The target is a DUF4398 domain-containing protein from Spongiibacter.

Target sequence: MRKLLIFSLFIALMAGCSSTPEEPVPVVNEQAEREQELNEQLQTAIGFANKGHYYVAEDQLKVIANEPRNKTSLRQQALTQLTLLYLNKDNPRANTARATRSLDQLNVLNNGRSGDNTAIFTALGYALEARISLEEAQRKVEESARTQQVLMQEINALQIALDKLRQLSLQ

Starting nanobody (VHH), numbered sequentially rather than by an antibody scheme: QLQLVESGGGLVQAGGSLRLSCTASGSTKLRGWFRQGPGKEREFVAYIRWSSGRTYYADSVKGRFTISRDNAKNTLYLQMNSLKSEDTAVYYCAAARFAFGFPDVWGKGTRVTVSS

Computed backbone of the complex, before any changes:
Amino acid sequence: MRKLLIFSLFIALMAGCSSTPEEPVPVVNEQAEREQELNEQLQTAIGFANKGHYYVAEDQLKVIANEPRNKTSLRQQALTQLTLLYLNKDNPRANTARATRSLDQLNVLNNGRSGDNTAIFTALGYALEARISLEEAQRKVEESARTQQVLMQEINALQIALDKLRQLSLQ
Amino acid sequence: QLQLVESGGGLVQAGGSLRLSCTASGSTKLRGWFRQGPGKEREFVAYIRWSSGRTYYADSVKGRFTISRDNAKNTLYLQMNSLKSEDTAVYYCAAARFAFGFPDVWGKGTRVTVSS
């Protein structure tokens, strides 16, 4: 009995609320819907990156980052993710030149400010420096490995020549 | 102590040109130019990546301003052409002590006034 009356009252109240006077502000509602759509696109791109779909993630992040009409905070988030994508060693398109360009664009959008995201952007800088140092160290290791291989081949050739000279020196 | 010294500011008529210079004492890597107009917050103008020479500009100055550097003189330049009254501001050069860090060293500024 009371459950039915409460149910009917709730339905009437919801119907009454839907008939309240309107104050049309369609531009604000359209802006909010656009911003939500862009945030969803950002999360979708991040999801692609996390699943290893690096080319798709890169393309989607660039679209968001390179549109000047997008909010600065959204472009900064896209560039942060793009910088991380270019630092990800599993990404075939990762390299420090691309990471540097993304980080420079992020610095430009930050407009020289020390703000709420200063720690995150500083951490990206440290990560980039570390990656550059690692790549330099790897290059030196590879060069040393090549040199060692050449020297071993040369030693083997000299040993063969020395053995031939020993045989010829018999009598 | 590290110091940045700007010069080249002054009064100029709209449509005119000025060239700003910034010289640093020591080995700090000069990065770019910022400006602050009357009653406004400091805003980015132009930036140059030391290692590559790649340049970046605010949309409001693109095509009119050119940033350049002279590594031998440790000097940063901003060539400002087709000046508008909106360009009236104190112009600051900026440097960073850390290669990929945000600018954290600022000059005292040089005033540019563009009369209509």

All structures and binding effects described here come from computation, not from measurement.

The first variant carries Y47K and is expected to be a far weaker binder than the starting design. The binder's Tyr47 hydrogen-bonds to target Asp104 and rests against Asp104 and Val108. With lysine, no reliable binding pose emerges. Although lysine could in principle pair with the aspartate, its charge may be poorly accommodated beside the nonpolar valine.

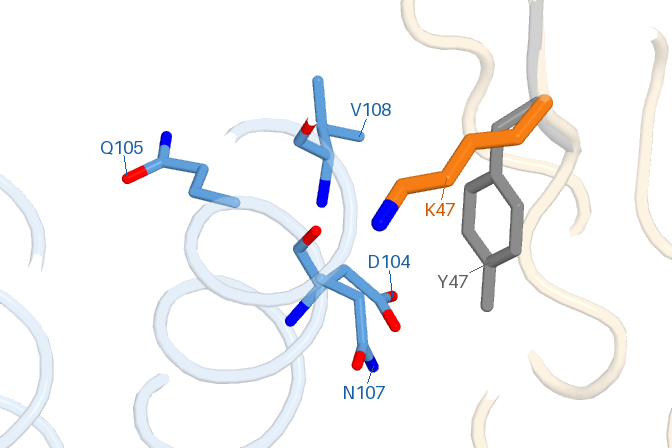
Y47K is laid onto the parent pose, with the old side chain gray, the new one orange, and target Asp104, Gln105, Asn107 and Val108 blue. The close-ups each come from a single predicted structure, whose polar contacts are dashed; the discussion ignores those that don't recur across predictions.

Together, Y47H and F98E are computed to be strongly unfavorable. The pair replaces the tyrosine next to target Asp104 and the phenylalanine lying against target Tyr126, and the nanobody's placement becomes uncertain. Neither replacement is tested alone, so the loss cannot be assigned to one.

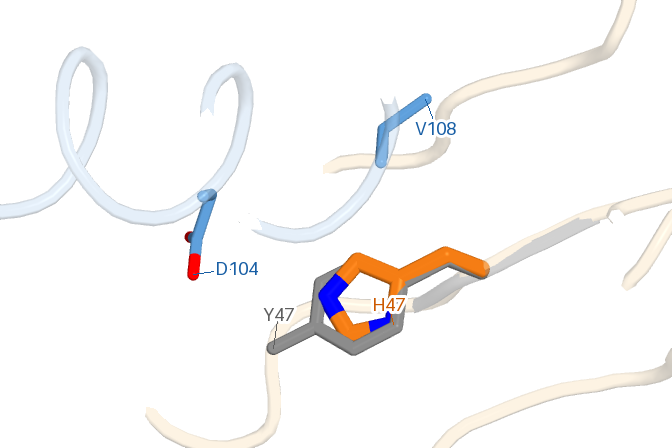
Y47H is overlaid on the parent pose beside target Asp104 and Val108.

Y56W is expected to hurt badly. The binder's Tyr56 lies against target Asp104 and Val108, whereas the tryptophan variant has no well-defined pose. The larger ring system may not fit against this stretch of helix.

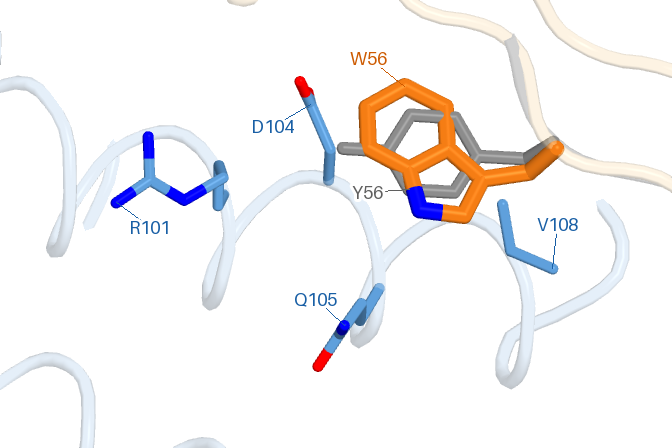
Y56W is placed on the parent pose near target Arg101, Asp104, Gln105 and Val108.

With R49Y, the nanobody is expected to be a much weaker binder. Its Arg49 forms a salt bridge with target Asp104, which neutral tyrosine cannot reproduce. Losing that charge pair plausibly explains why the variant cannot be placed reliably.

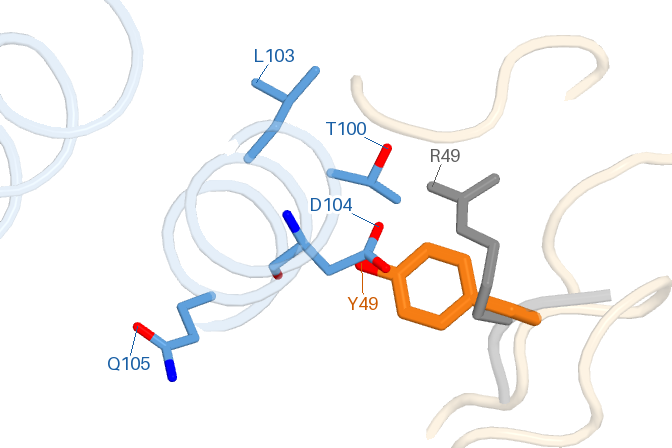
R49Y is superimposed on the parent pose by target Thr100, Leu103, Asp104 and Gln105.

The combination of F98G and A99R is computed to be highly unfavorable. In the parent sequence, Phe98 meets target Tyr126 and Ala99 only grazes target Glu129. Arginine might seem a good partner for that glutamate, but no dependable complex results. The lost ring, a more flexible loop or the added bulk could each contribute.

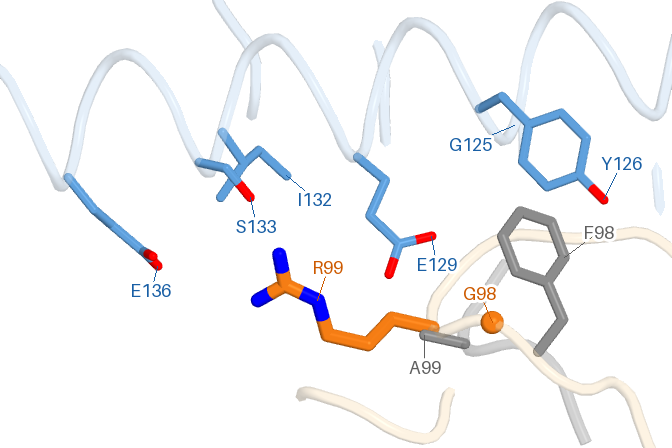
F98G and A99R appear with target Gly125, Tyr126, Glu129 and Ile132.

F102P is expected to help. The binder's Phe102 contacts target Asn107, Asn110, Thr118 and Phe121, while proline sits against Thr122 instead. Binder Phe34 also loses target Gly112, and binder Phe100 loses target Leu103. These contacts do not explain the gain, though proline may hold the loop in a suitable shape. F102P becomes part of the parent sequence.

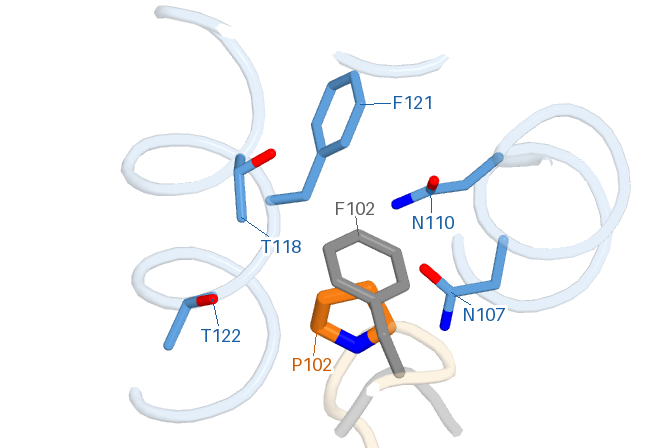
F102P is shown among target Asn107, Asn110, Thr118, Phe121 and Thr122.

On this new background, R49Y with Y56F is expected to hurt severely. Binder Arg49 leans on target Thr100 and pairs with Asp104, while binder Tyr56 contacts target Asp104 and Gln105. The variant has no settled pose. R49Y alone is already damaging in the starting design, so this says little about whether the Tyr56 hydroxyl matters.

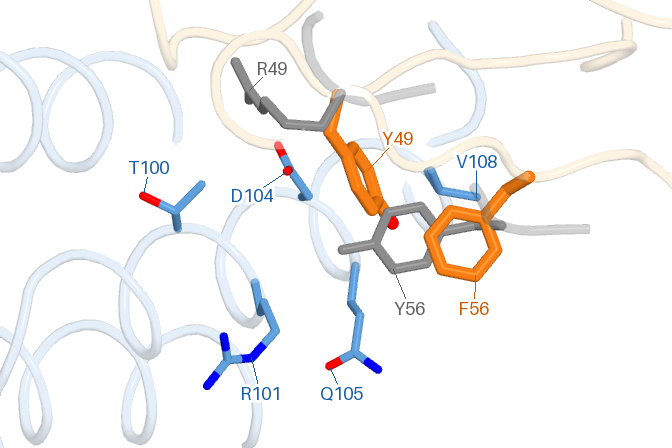
R49Y and Y56F are drawn with target Thr100, Arg101, Asp104, Gln105 and Val108.

The F100L variant is expected to be a far weaker binder. The nanobody's Phe100 nestles among target Thr100, Leu103, Gly125, Leu128, Glu129 and Ile132, a largely nonpolar helical patch. Leucine is also hydrophobic, yet gives no reliable pose, suggesting that the patch needs the size or flat shape of the ring.

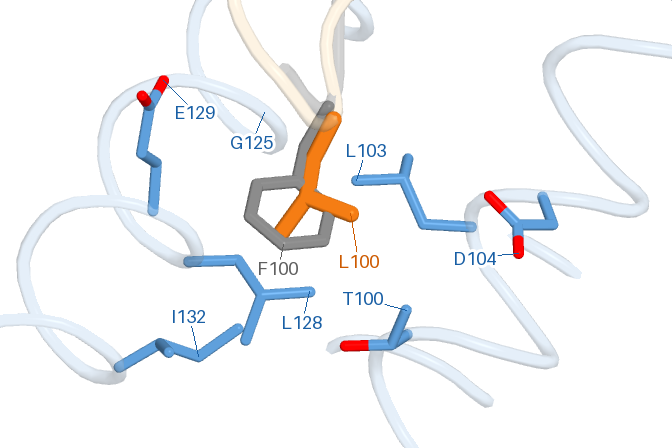
F100L is seen with target Thr100, Leu103, Gly125, Leu128, Glu129 and Ile132.

Pairing Y47R with G101S is computed to be very unfavorable. Binder Tyr47 still meets target Asp104 and Val108 in the parent, and binder Gly101 lightly touches target Asn107; the variant's contacts are uncertain. Arginine may share lysine's difficulty as a long, charged side chain at position 47, but the serine could also be responsible.

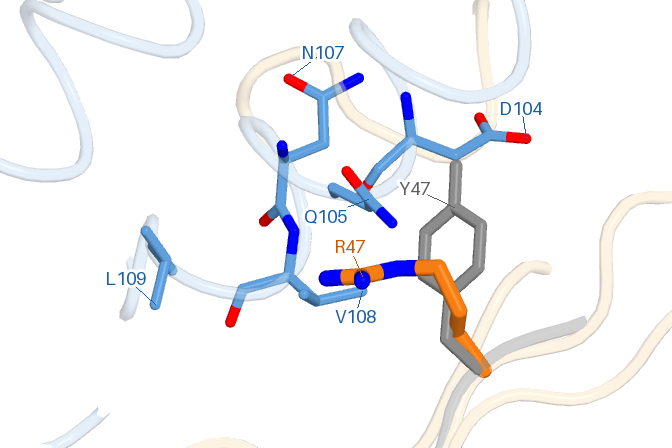
Y47R is laid onto the parent pose next to target Asp104, Asn107 and Val108.

G101Q and P102N together are expected to hurt greatly. They replace the glycine near target Asn107 and the proline against target Thr122, leaving no clear binding arrangement. Glycine permits unusual backbone angles and proline restricts them, so exchanging both may reshape the binder's loop.

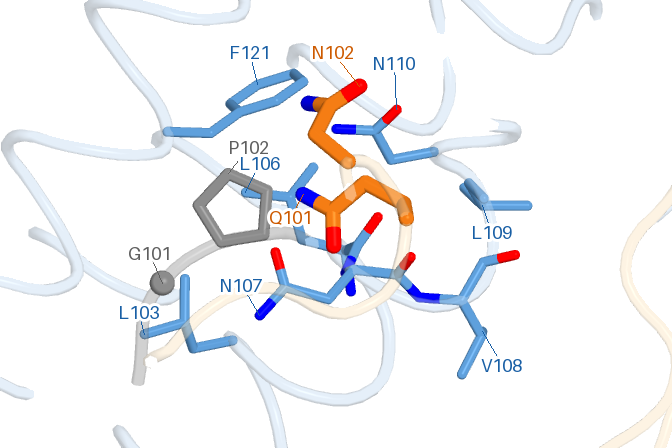
G101Q and P102N are overlaid on the parent pose near target Leu103, Asn107, Asn110 and Phe121.

A variant with R54Q and Y56D is expected to be a much weaker binder. Binder Arg54 lies against target Arg101 despite their like charges, and binder Tyr56 covers target Asp104 and Gln105. The variant cannot be positioned with confidence. Any repulsion relieved by glutamine may be outweighed by losing the ring and putting a negative charge near Asp104, though the effects are not separated.

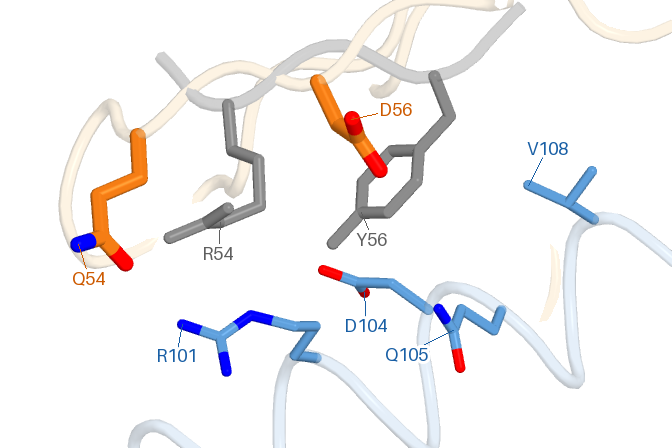
R54Q and Y56D are displayed with target Arg101, Asp104, Gln105 and Val108.

F100A is computed to be strongly unfavorable. A methyl group cannot cover the surface that binder Phe100 occupies between target Thr100 and Ile132, and no convincing pose remains. Together with the leucine result, this points to the aromatic ring as an anchor.

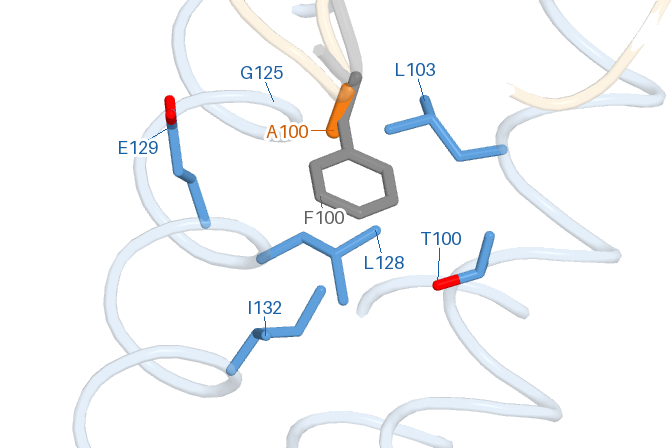
F100A is pictured with target Thr100, Leu103, Gly125, Leu128, Glu129 and Ile132.

Combining R49Y and F100N is expected to hurt heavily. The binder gives up its salt bridge to target Asp104 and trades the ring against target Leu128 and Ile132 for a small polar amide. Its placement is unresolved, as with the single replacements at either position.

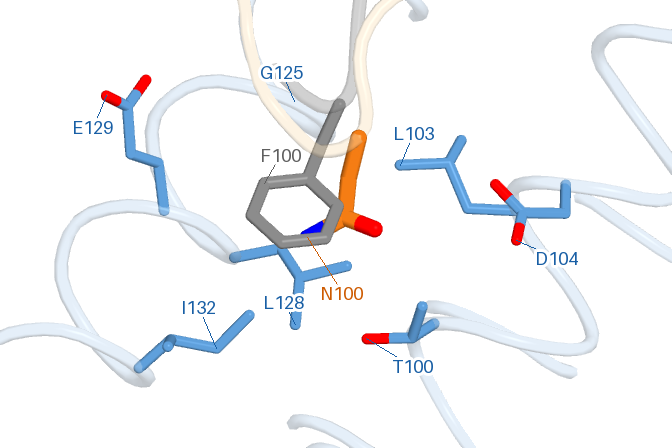
F100N is shown near target Thr100, Leu103, Asp104, Leu128 and Ile132.

With P103L, the nanobody is expected to be a stronger binder. Its Pro103 rests on target Asn107, whereas leucine only brushes Asn107 and Gly112. Elsewhere, binder Arg42 gains hydrogen bonds to the backbone and side chain of target Asn111, and binder Phe98 reaches target Thr122, while binder Tyr56 loses target Gln105. The benefit may therefore come from a resettling of the interface. The parent sequence now carries F102P and P103L.

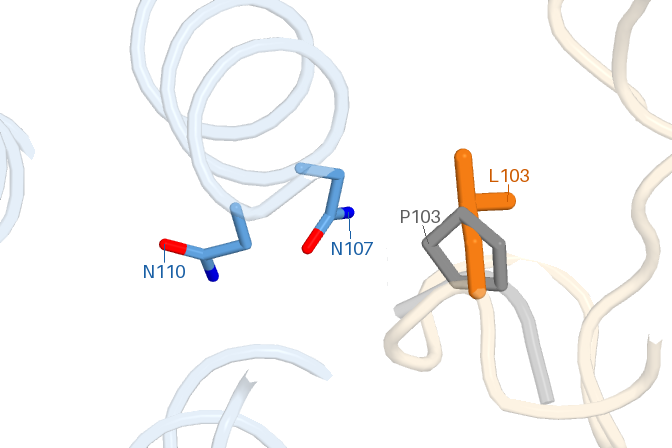
P103L appears beside target Asn107 and Asn110.

R49L is computed to be highly unfavorable against this parent. Binder Arg49 contacts target Thr100 and forms the salt bridge with Asp104; leucine yields no trustworthy pose. Since neither an aromatic nor an aliphatic replacement serves, the positive charge probably matters.

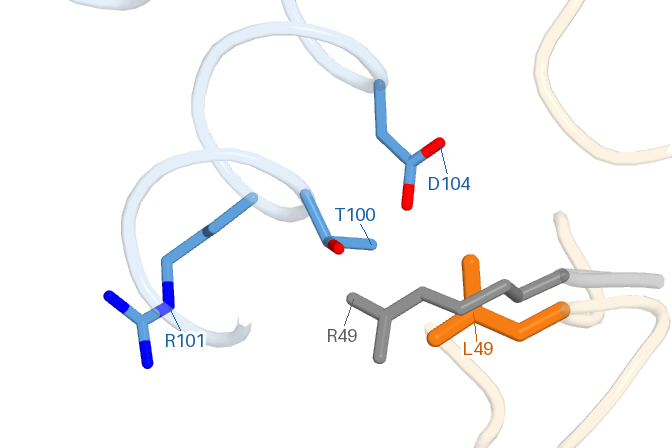
R49L is drawn with target Thr100, Arg101 and Asp104.

G101H is expected to hurt a great deal. Like glycine, histidine makes only glancing contact with target Asn107. Its neighbors change, however: binder Phe100 regains target Leu103, while binder Phe98 loses target Thr122, Gly125 and Tyr126. The added bulk seems to disturb the loop without making a useful contact of its own.

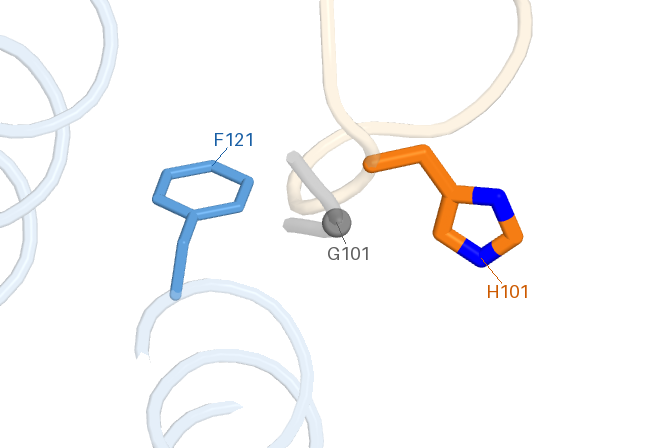
G101H is seen alongside target Phe121.

The G101Q variant is expected to be a weaker binder. Where glycine hardly engages the target, glutamine hydrogen-bonds through its backbone to target Asn107, and both touches target Thr122 and bonds to its backbone and side chain. Binder Leu30, Phe34 and Tyr56 gain contact with target Asp104, Val108 and Gln105, respectively. In exchange, target Asp104 loses its hydrogen bond from binder Tyr47 and its contact with Tyr56, and binder Phe98 leaves Thr122. The new bonds apparently do not repay the cost of fitting a side chain here.

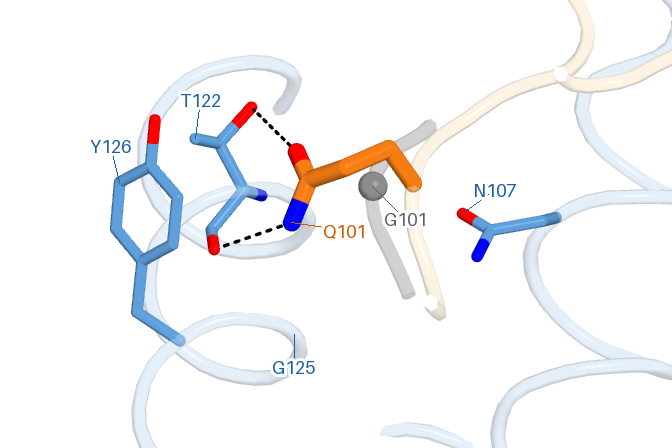
G101Q is displayed among target Asn107, Thr122, Gly125 and Tyr126.

Y47A with F98E is computed to be favorable. Alanine gives up the tyrosine's hydrogen bond to target Asp104 and scarcely reaches Val108. Glutamate makes no lasting contact where binder Phe98 lay against target Thr122, Gly125 and Tyr126. Meanwhile, binder Leu30 settles against target Asp104 and Asn107, and binder Phe34 against target Val108. A small residue at position 47 may let these neighbors approach, which would fit the poor results with lysine, histidine and arginine. Neither replacement is isolated, so the credit belongs to the pair, and both are kept.

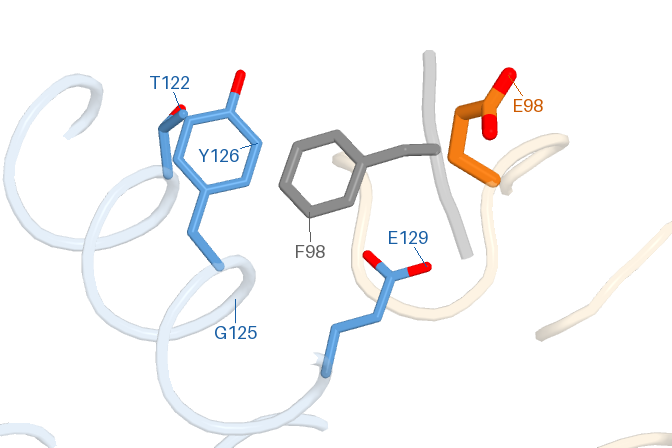
F98E is pictured with target Thr122, Gly125, Tyr126 and Glu129.

The best design overall carries Y47A, F98E, F102P and P103L. It has a confidently predicted interface and is expected to be a far stronger binder than the starting nanobody.

Final sequence: QLQLVESGGGLVQAGGSLRLSCTASGSTKLRGWFRQGPGKEREFVAAIRWSSGRTYYADSVKGRFTISRDNAKNTLYLQMNSLKSEDTAVYYCAAAREAFGPLDVWGKGTRVTVSS

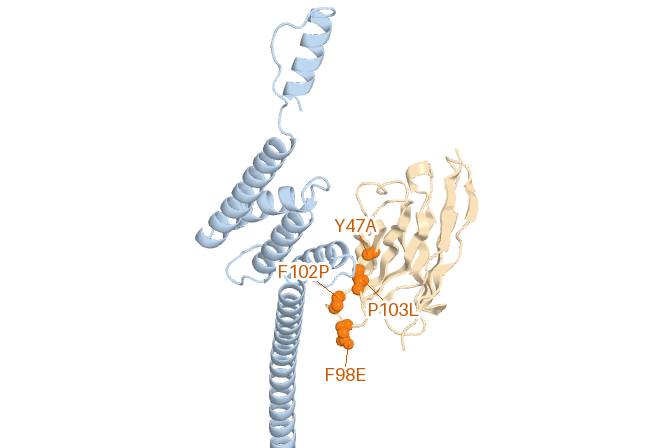
The whole final complex shows the target in pale blue and the binder in pale orange, with the Y47A, F98E, F102P and P103L side chains as orange spheres.

For this target, the predictions most clearly favor phenylalanine at binder position 100, against the patch around target Leu103, Leu128 and Ile132, and arginine at position 49, paired with target Asp104. They also favor keeping binder Tyr56 against target Arg101, Asp104 and Gln105. In the binder's loop, the preferred run is Gly101, Pro102 and Leu103: in the final model, proline meets target Phe121 while both neighbors hydrogen-bond through their backbones to target Asn107. A small Ala47 is favored in combination with Glu98.

Further support comes from binder positions that are not varied here. Nonpolar Leu30, Phe34, Phe44 and Trp106 line the target from Asp104 to Gly112, binder Arg42 hydrogen-bonds to target Asn111, and binder Glu41 pairs with target Arg113.

The predictions argue against smaller side chains at binder position 100, neutral ones at 49, tryptophan at 56, long positive ones at 47 and added bulk at 101. They also caution against judging a replacement by its own contacts alone, since the fit of the surrounding residues appears to matter as well.